# Nanobody design against an insect Ig-like domain

The starting design is a 115-residue nanobody (VHH) set against the strands and nearby loops of an Ig-like domain-containing protein from Neoptera.

Target: MLDDDAKYECQVSTGAQGQTGIRSHFAKLTVLVPPDPPKIIQGDYLVTTEDREIELECISYGGKPAAEITWIDGLGNVLSDGIENIVEKLSDGRRFTAKSILKLTPRKVHHNTTFTCQAQNTAERTHRSAKLKLEVSNV

Starting design: EVQLVESGGGLVQTGDSLRLSCAASGSTIDPLLMAWFRQAPGKQRELVARVYDSGDTRYADFAKVRFTISRDTAKQTVYLQMSSLRPEDTAVYYCAVYLEGDFYWGQGTQVTVSS

A model of the two together, with the target as the first chain:
């Protein structure tokens, strides 16, 4: 029965007649949980053709709060377009899974470069990352 | 612990259909996702399709038209219905589940498509 979340009560009295003092809400001690290292479910290597849309999915399991996921393309750009982010609570009712689905159309400049999924929540000072090398061939 | 048993592979002709099955045992918790991967000779293992515990499905582009993934939660079983098979679909097909932060893998089942 080791629940890291616990409620603590702090009371502050105002002294007003007929008024309960400001009854403090329970101070909630929330234990933060860093996520597991993220995973790109397509693996660490993908061969594709130029101008064919691809989909990459990154999963960050078990964080509390849910991790924020950032995609970085092989040219160092932080991506913002074509991203669907989904957060789901785990069955333990405490931790979360973050999923991020990136749709992009590769170009020749992406050939032999590495896409990075970075995941981080407030339980960690640094992010964790997963990497996928992209090989792009001509049509 | 978690054990995955695949079945349904074999040798077939171009244009045939196959249905792969994978039964998971050893856990009372539904996996976050169940998936099929494949690995052709000399190539990296690649994702074919996955189905989440919500029932949502997603497919790799090459699989969208010809393959269908489904799961039976009561039997903890995932299926891959493959139709219009081609020689390039020849590979070892692996079942995988993502459960409690980890992937668990089956031993794989060989699918060979001859012309």
């Amino acid at each position: 029965m080791l629940d890291d979340d616990a409620k603590y009560e702090c009371q502050v009295s105002t002294g007003a007649q007929g008024q309960t003092g400001i009854r403090s809400h329970f101070a909630k001690l929330t234990v933060l949980v860093p996520p597991d290292p993220p995973k790109i479910i397509q693996g660490d290597y993908l061969v594709t053709t130029e101008d064919r849309e691809i989909e990459l999915e990154c999963i960050s399991y078990g964080g509390k709060p849910a991790a924020e996921i950032t995609w970085i393309d092989g040219l160092g750009n932080v991506l913002s377009d074509g991203i669907e982010n989904i957060v789901e609570k785990l069955s333990d009712g405490r931790r979360f899974t973050a999923k991020s689905i990136l749709k992009l159309t590769p170009r020749k400049v992406h050939h032999n470069t590495t896409f990075t999924c970075q995941a981080q929540n407030t339980a960690e000072r640094t992010h964790r990352s997963a990497k996928l090398k992209l090989e792009v061939s001509n049509v | 612990e978690v054990q995955l048993v695949e079945s349904g592979g074999g040798l077939v002709q171009t244009g045939d259909s196959l249905r792969l099955s994978c039964a998971a045992s050893g856990s009372t918790i539904d996996p976050l996702l169940m998936a099929w991967f494949r690995q052709a000779p000399g190539k990296q293992r690649e994702l074919v399709a996955r189905v989440y515990d919500s029932g949502d499905t997603r497919y790799a582009d090459f699989a969208k038209v010809r393959f269908t993934i489904s799961r039976d939660t009561a039997k903890q079983t995932v299926y891959l219905q493959m139709s219009s098979l081609r020689p390039e679909d020849t590979a070892v097909y692996y079942c995988a589940v993502y459960l409690e932060g980890d992937f668990y893998w089956g031993q794989g089942t060989q699918v060979t498509v001859s012309s």

Numbering runs sequentially along each chain, without an antibody scheme. All structures and binding effects are computed, not measured.

In CDR2, binder Arg50 and Arg58 form salt bridges with an acidic patch of target Glu55, Glu57 and Glu84, while binder Tyr52 hydrogen-bonds to target Glu57. In CDR3, Tyr98 lies against target Lys39, Ile59 and Tyr61, and Phe103 against target Ile41. CDR1 Leu32 meets target Thr97 and Lys99, and framework Gln44 and Leu47 touch target Tyr45 and Ile41, respectively.

Each step makes substitutions in the parent, the best binder so far.

## 1. D30T/Y52W

With the starting design as the baseline, D30T/Y52W raises predicted affinity. Like the tyrosine, Trp52 hydrogen-bonds to target Glu57 and rests against it and Lys99. Position 30 in CDR1 makes no lasting contact either way. Binder Arg50 loses its bridge to target Glu55, and binder Leu33 reaches target Ile41. The larger ring may help, but neither substitution is tested alone. Both carry forward.

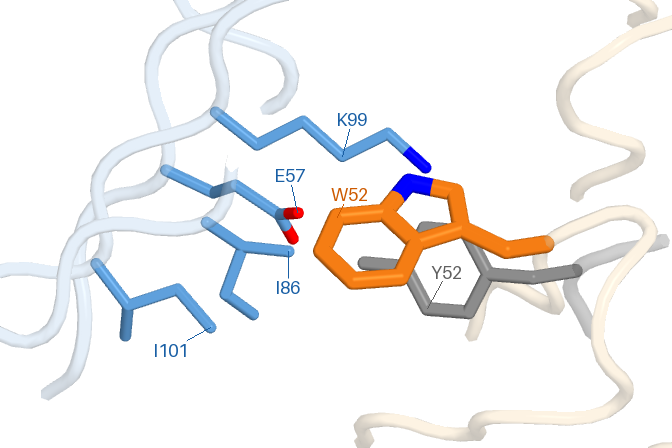
Y52W near target Glu57 and Lys99, with the old side chain gray, the new one orange and target residues blue. Throughout, dashed lines are the polar contacts of just the one model drawn; the text follows the consensus of the predictions, so the two can differ.

## 2. W52Q

Against the parent, W52Q likely loses on binding by a wide margin, and no reliable complex is modelled. Glutamine can still hydrogen-bond, so the missing ingredient is probably the aromatic surface against target Glu57 and Lys99.

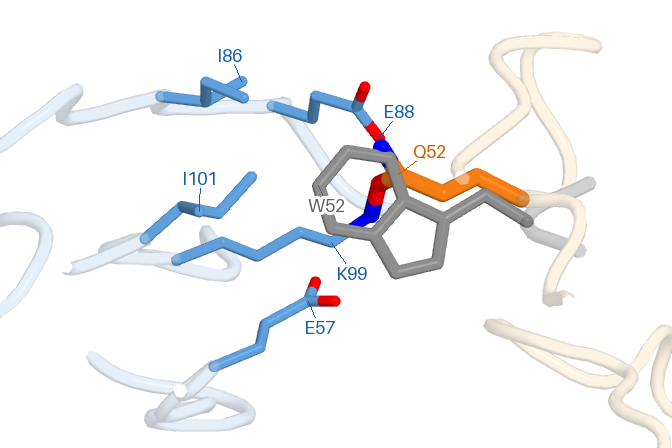
W52Q near target Glu57 and Lys99.

## 3. Y98F

Introduced into the binder, Y98F gives a greatly improved predicted affinity. The ring stays against target Ile59 and Tyr61 but leaves Lys39, which also loses a salt bridge with binder Asp102. The tyrosine hydroxyl may be costly to bury beside this largely nonpolar patch. This design becomes the parent.

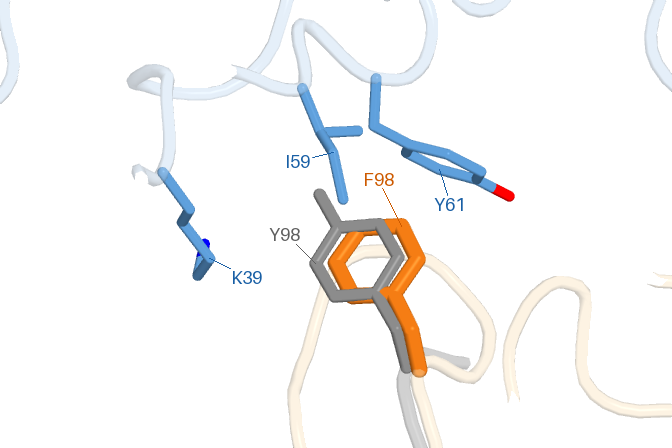
Y98F beside target Lys39, Ile59 and Tyr61.

## 4. L33R/F98L

Relative to the parent, L33R/F98L sharply lowers predicted affinity and leaves the pose uncertain. CDR1 Leu33 grazes target Ile41 and Ile59 in the parent, so arginine would put a charge beside hydrocarbon, while Leu98 removes the ring. Either could contribute.

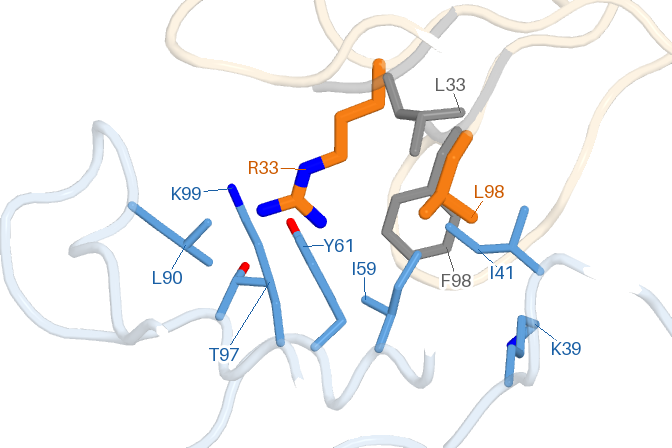
L33R/F98L laid onto the parent's pose, near target Ile41, Ile59 and Tyr61.

## 5. L33F/F98W

L33F/F98W likely loses heavily to the parent on binding, with no dependable placement on the target. Both side chains grow near target Ile59, so crowding is plausible, though their effects cannot be separated.

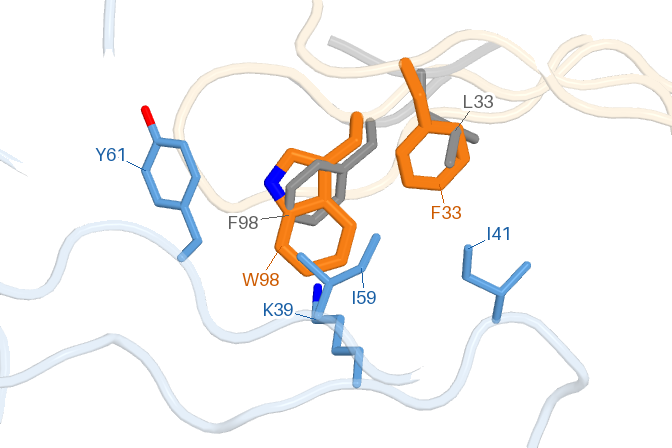
L33F/F98W near target Ile41, Ile59 and Tyr61.

## 6. E100R/G101S

With E100R/G101S in CDR3, predicted affinity is severely compromised. Arg100 leans on target Tyr61, which the glutamate only brushes. Ser101 keeps the glycine's backbone hydrogen bond to target Lys39, adds one to Asp36 and touches Tyr61. These added contacts do not explain the loss.

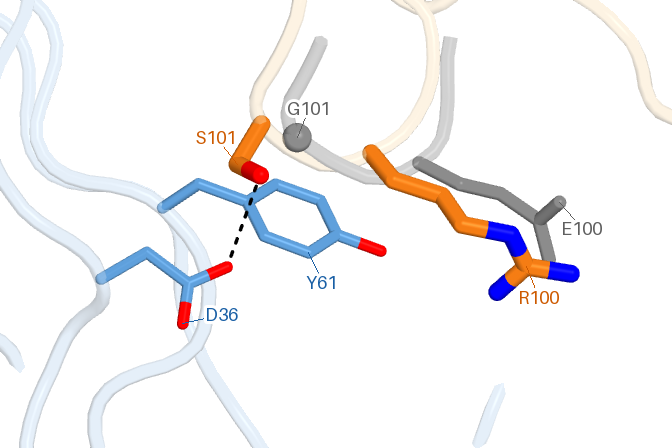
E100R/G101S beside target Asp36 and Tyr61.

## 7. G101S

G101S alone lowers predicted affinity far below the parent's, so it could account for the previous result. Serine again reaches target Asp36 and Tyr61, this time without the backbone bond to Lys39. Because that bond survives in step 6, a likelier shared cause is that the loop needs glycine's small size or backbone freedom.

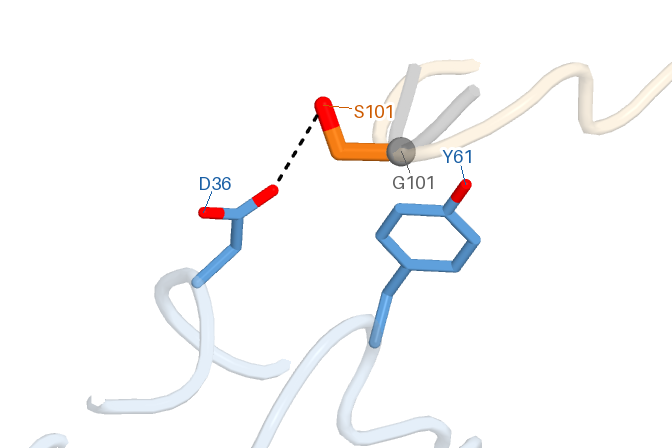
G101S beside target Asp36 and Tyr61.

## 8. F98L/F103L

Against the parent, F98L/F103L likely loses badly on binding. Leu98 leaves target Tyr61 and only skims Lys39 and Ile59. Phe103 spans target Lys39 and Ile41, whereas Leu103 holds only Lys39. The leucines apparently cover this surface less well than the rings.

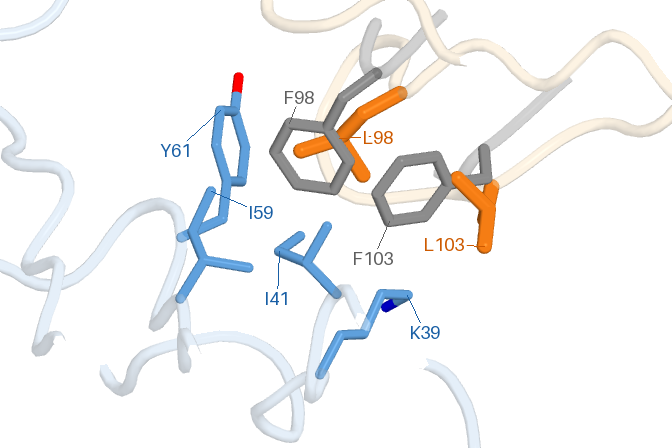
F98L/F103L near target Lys39, Ile41, Ile59 and Tyr61.

## 9. W52E/D102G

Introducing W52E/D102G gives a badly compromised predicted affinity and no credible pose. The parent's Trp52 bonds to target Glu57 and covers Ile59 and Lys99; glutamate would remove the ring and bring like charges together. Binder Asp102 has only a slight contact with target Lys39, making position 52 the stronger suspect, though it is not isolated.

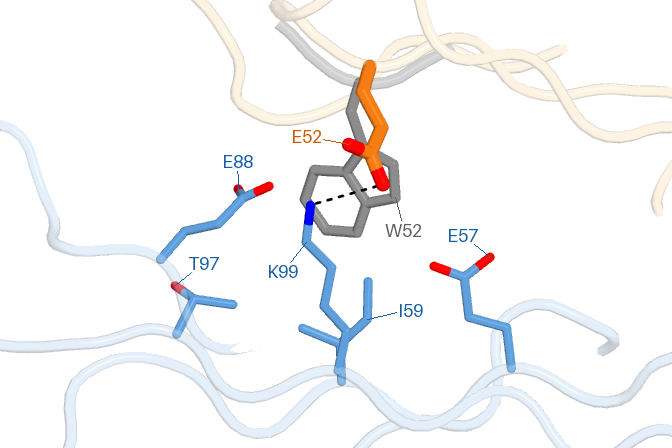
W52E near target Glu57, Ile59 and Lys99.

## 10. E100L

E100L keeps predicted affinity near the parent's baseline. Leucine, like glutamate, only brushes target Tyr61, suggesting that the charge here matters little. The parent keeps Glu100.

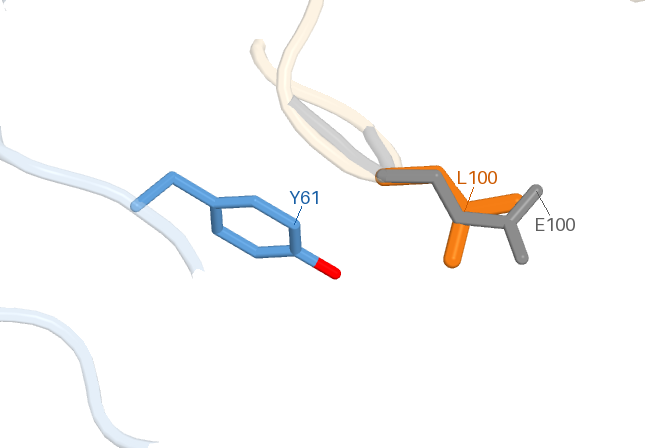
E100L beside target Tyr61.

## 11. L32F/G101N

Against the parent, L32F/G101N likely loses substantially on binding. Binder residue 32 trades target Tyr61 for Thr97, and binder Trp52 shifts from target Ile59 to Ile86. Asn101 retains the backbone bond to target Lys39 and adds contact with Asp36 and Tyr61. The result fits a preference for glycine, but Phe32 may share responsibility.

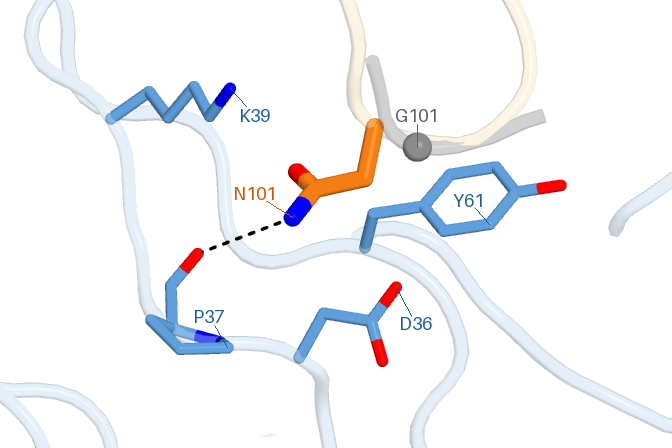
G101N near target Asp36, Lys39 and Tyr61.

## 12. L33E

Introduced alone, L33E leaves predicted affinity severely compromised and the binding mode unresolved. Although Leu33 makes only light contact with target Ile41 and Ile59, a carboxylate there probably loses water without finding a partner, and acidic target Glu57 is close.

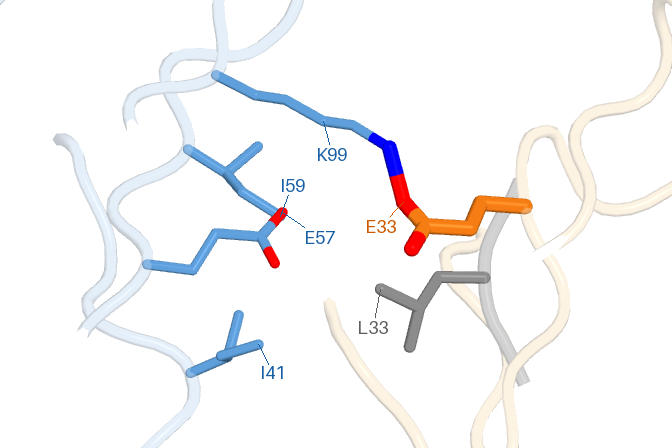
L33E near target Ile41, Glu57 and Ile59.

## 13. L32V/R50S

With the parent as the baseline, L32V/R50S greatly lowers predicted affinity. The shorter Val32 loses target Tyr61, and Ser50 cannot replace arginine's salt bridge to target Glu57. New contacts, including a bridge from binder Asp56 to target Lys99, apparently fail to compensate. Either shortening could be responsible.

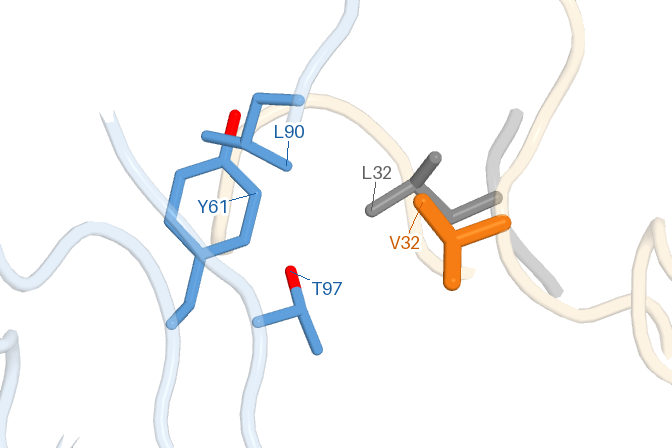
L32V near target Tyr61 and Thr97.

## 14. R58K

R58K likely loses to the parent on binding. Arginine bridges target Glu55 and Glu84, despite the like charge of nearby Lys103, while lysine keeps only Glu55. Binder Trp52 also loses its hydrogen bond to target Glu57. Arginine's broad guanidinium group seems better suited to spanning these acids.

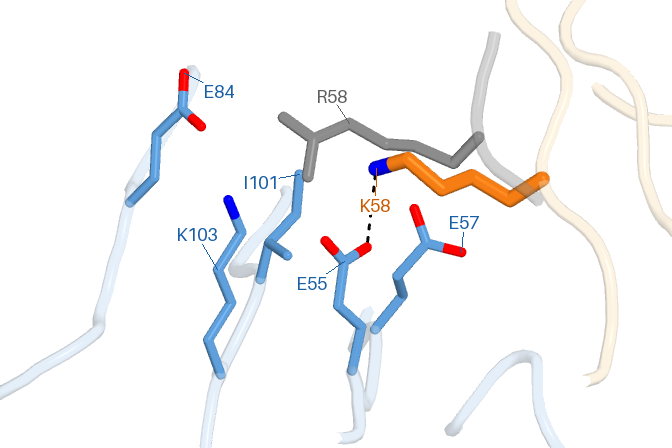
R58K among target Glu55, Glu84 and Lys103.

## 15. F98L

With F98L alone, predicted affinity is compromised. Leucine keeps target Ile59 but misses Tyr61, suggesting that the ring supplies useful reach. The drop is smaller than in steps 4 and 8, implying that L33R and F103L add costs of their own there.

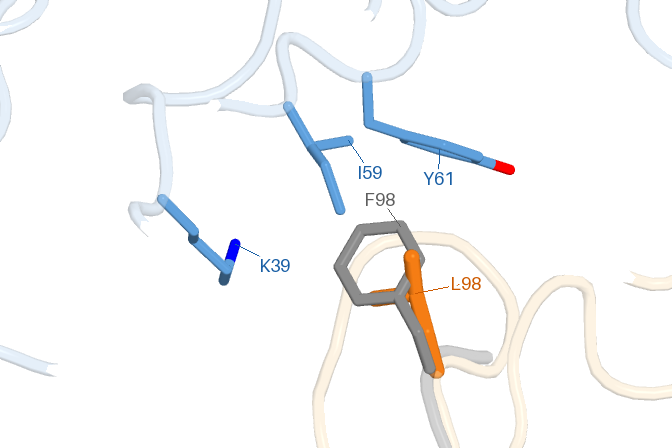
F98L beside target Ile59 and Tyr61.

## 16. R58P

Compared with the parent, R58P lowers predicted affinity steeply. Proline forfeits the bridges to target Glu55 and Glu84 and may distort the backbone. The binder also loses Trp52's bond to target Glu57, Leu32's contact with target Tyr61 and framework Asp61's bridge to target Arg52. The larger loss than with lysine fits a need for positive charge.

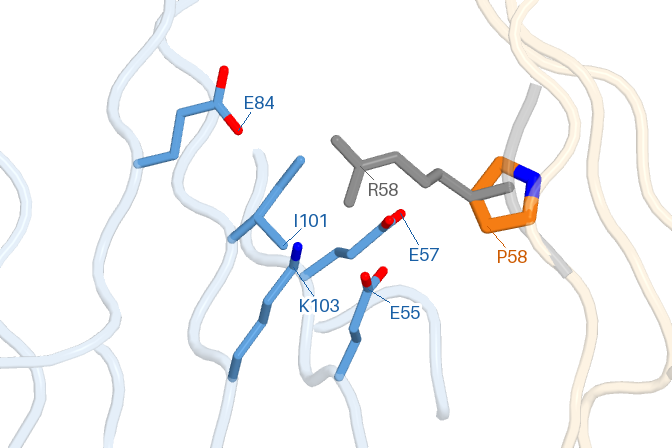
R58P near target Glu55, Glu57 and Glu84.

## 17. F98I

Against the parent, F98I likely loses by a large margin. Isoleucine leaves target Tyr61 and only grazes Ile41 and Ile59, while binder Leu47 slips off target Ile41. Hydrophobicity alone appears insufficient, and branching near the backbone may fit worse than leucine's shape.

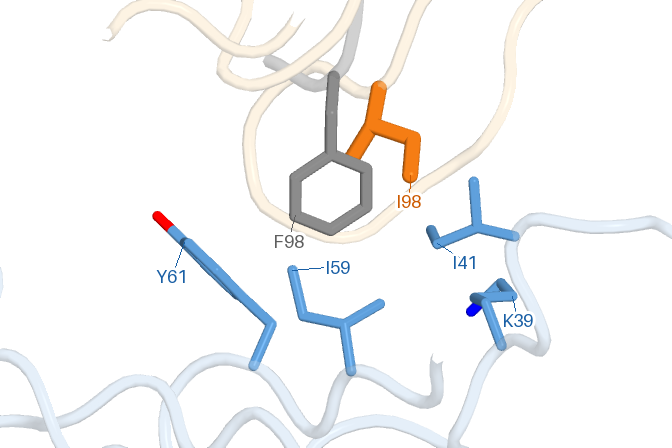
F98I near target Ile41, Ile59 and Tyr61.

## 18. G101R

Introduced into the binder, G101R gives a heavily compromised predicted affinity. Arginine bridges to target Asp36 and touches Tyr61, but the backbone bond to Lys39 disappears. As with the other Gly101 replacements, binder Asp102 pairs with target Lys39, hinting at a loop rearrangement that the new contacts cannot repay.

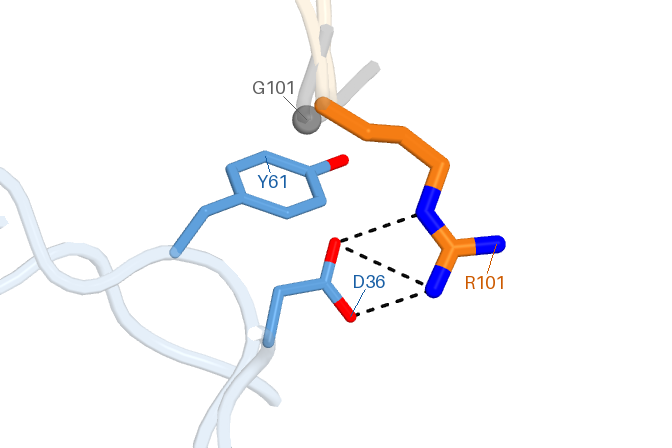
G101R beside target Asp36 and Tyr61.

## The resulting design

The best design comes from step 3 and carries D30T/Y52W/Y98F. It has a confidently modelled interface and is predicted to bind far better than the start.

Final design: EVQLVESGGGLVQTGDSLRLSCAASGSTITPLLMAWFRQAPGKQRELVARVWDSGDTRYADFAKVRFTISRDTAKQTVYLQMSSLRPEDTAVYYCAVFLEGDFYWGQGTQVTVSS

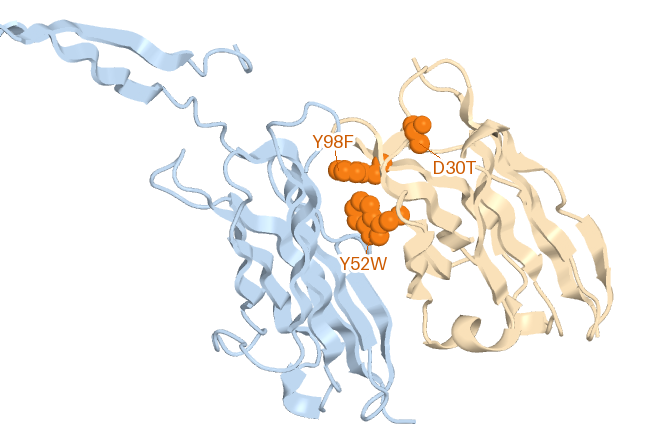
The final complex, with the target pale blue, the binder pale orange and side chains that differ from the start as orange spheres.

## What this target wants

The predictions favor aromatic rings over the target's nonpolar patch and arginines at its acidic patch. Binder position 98 does best with phenylalanine against target Ile59 and Tyr61, ahead of tyrosine, leucine and isoleucine. Position 52 favors an aromatic hydrogen-bond donor, here tryptophan, at target Glu57, Ile59 and Lys99. Binder Arg58 spans target Glu55 and Glu84, and binder Gly101 presents its backbone to target Lys39. Binder Leu32, Arg50 and Phe103 also look worth keeping, although each is changed only in combination.

The predictions argue against charge at binder position 33, loss of the rings at 52 or 98, and side chains at 101, even ones that add contacts. Position 100 tolerates leucine with no expected gain.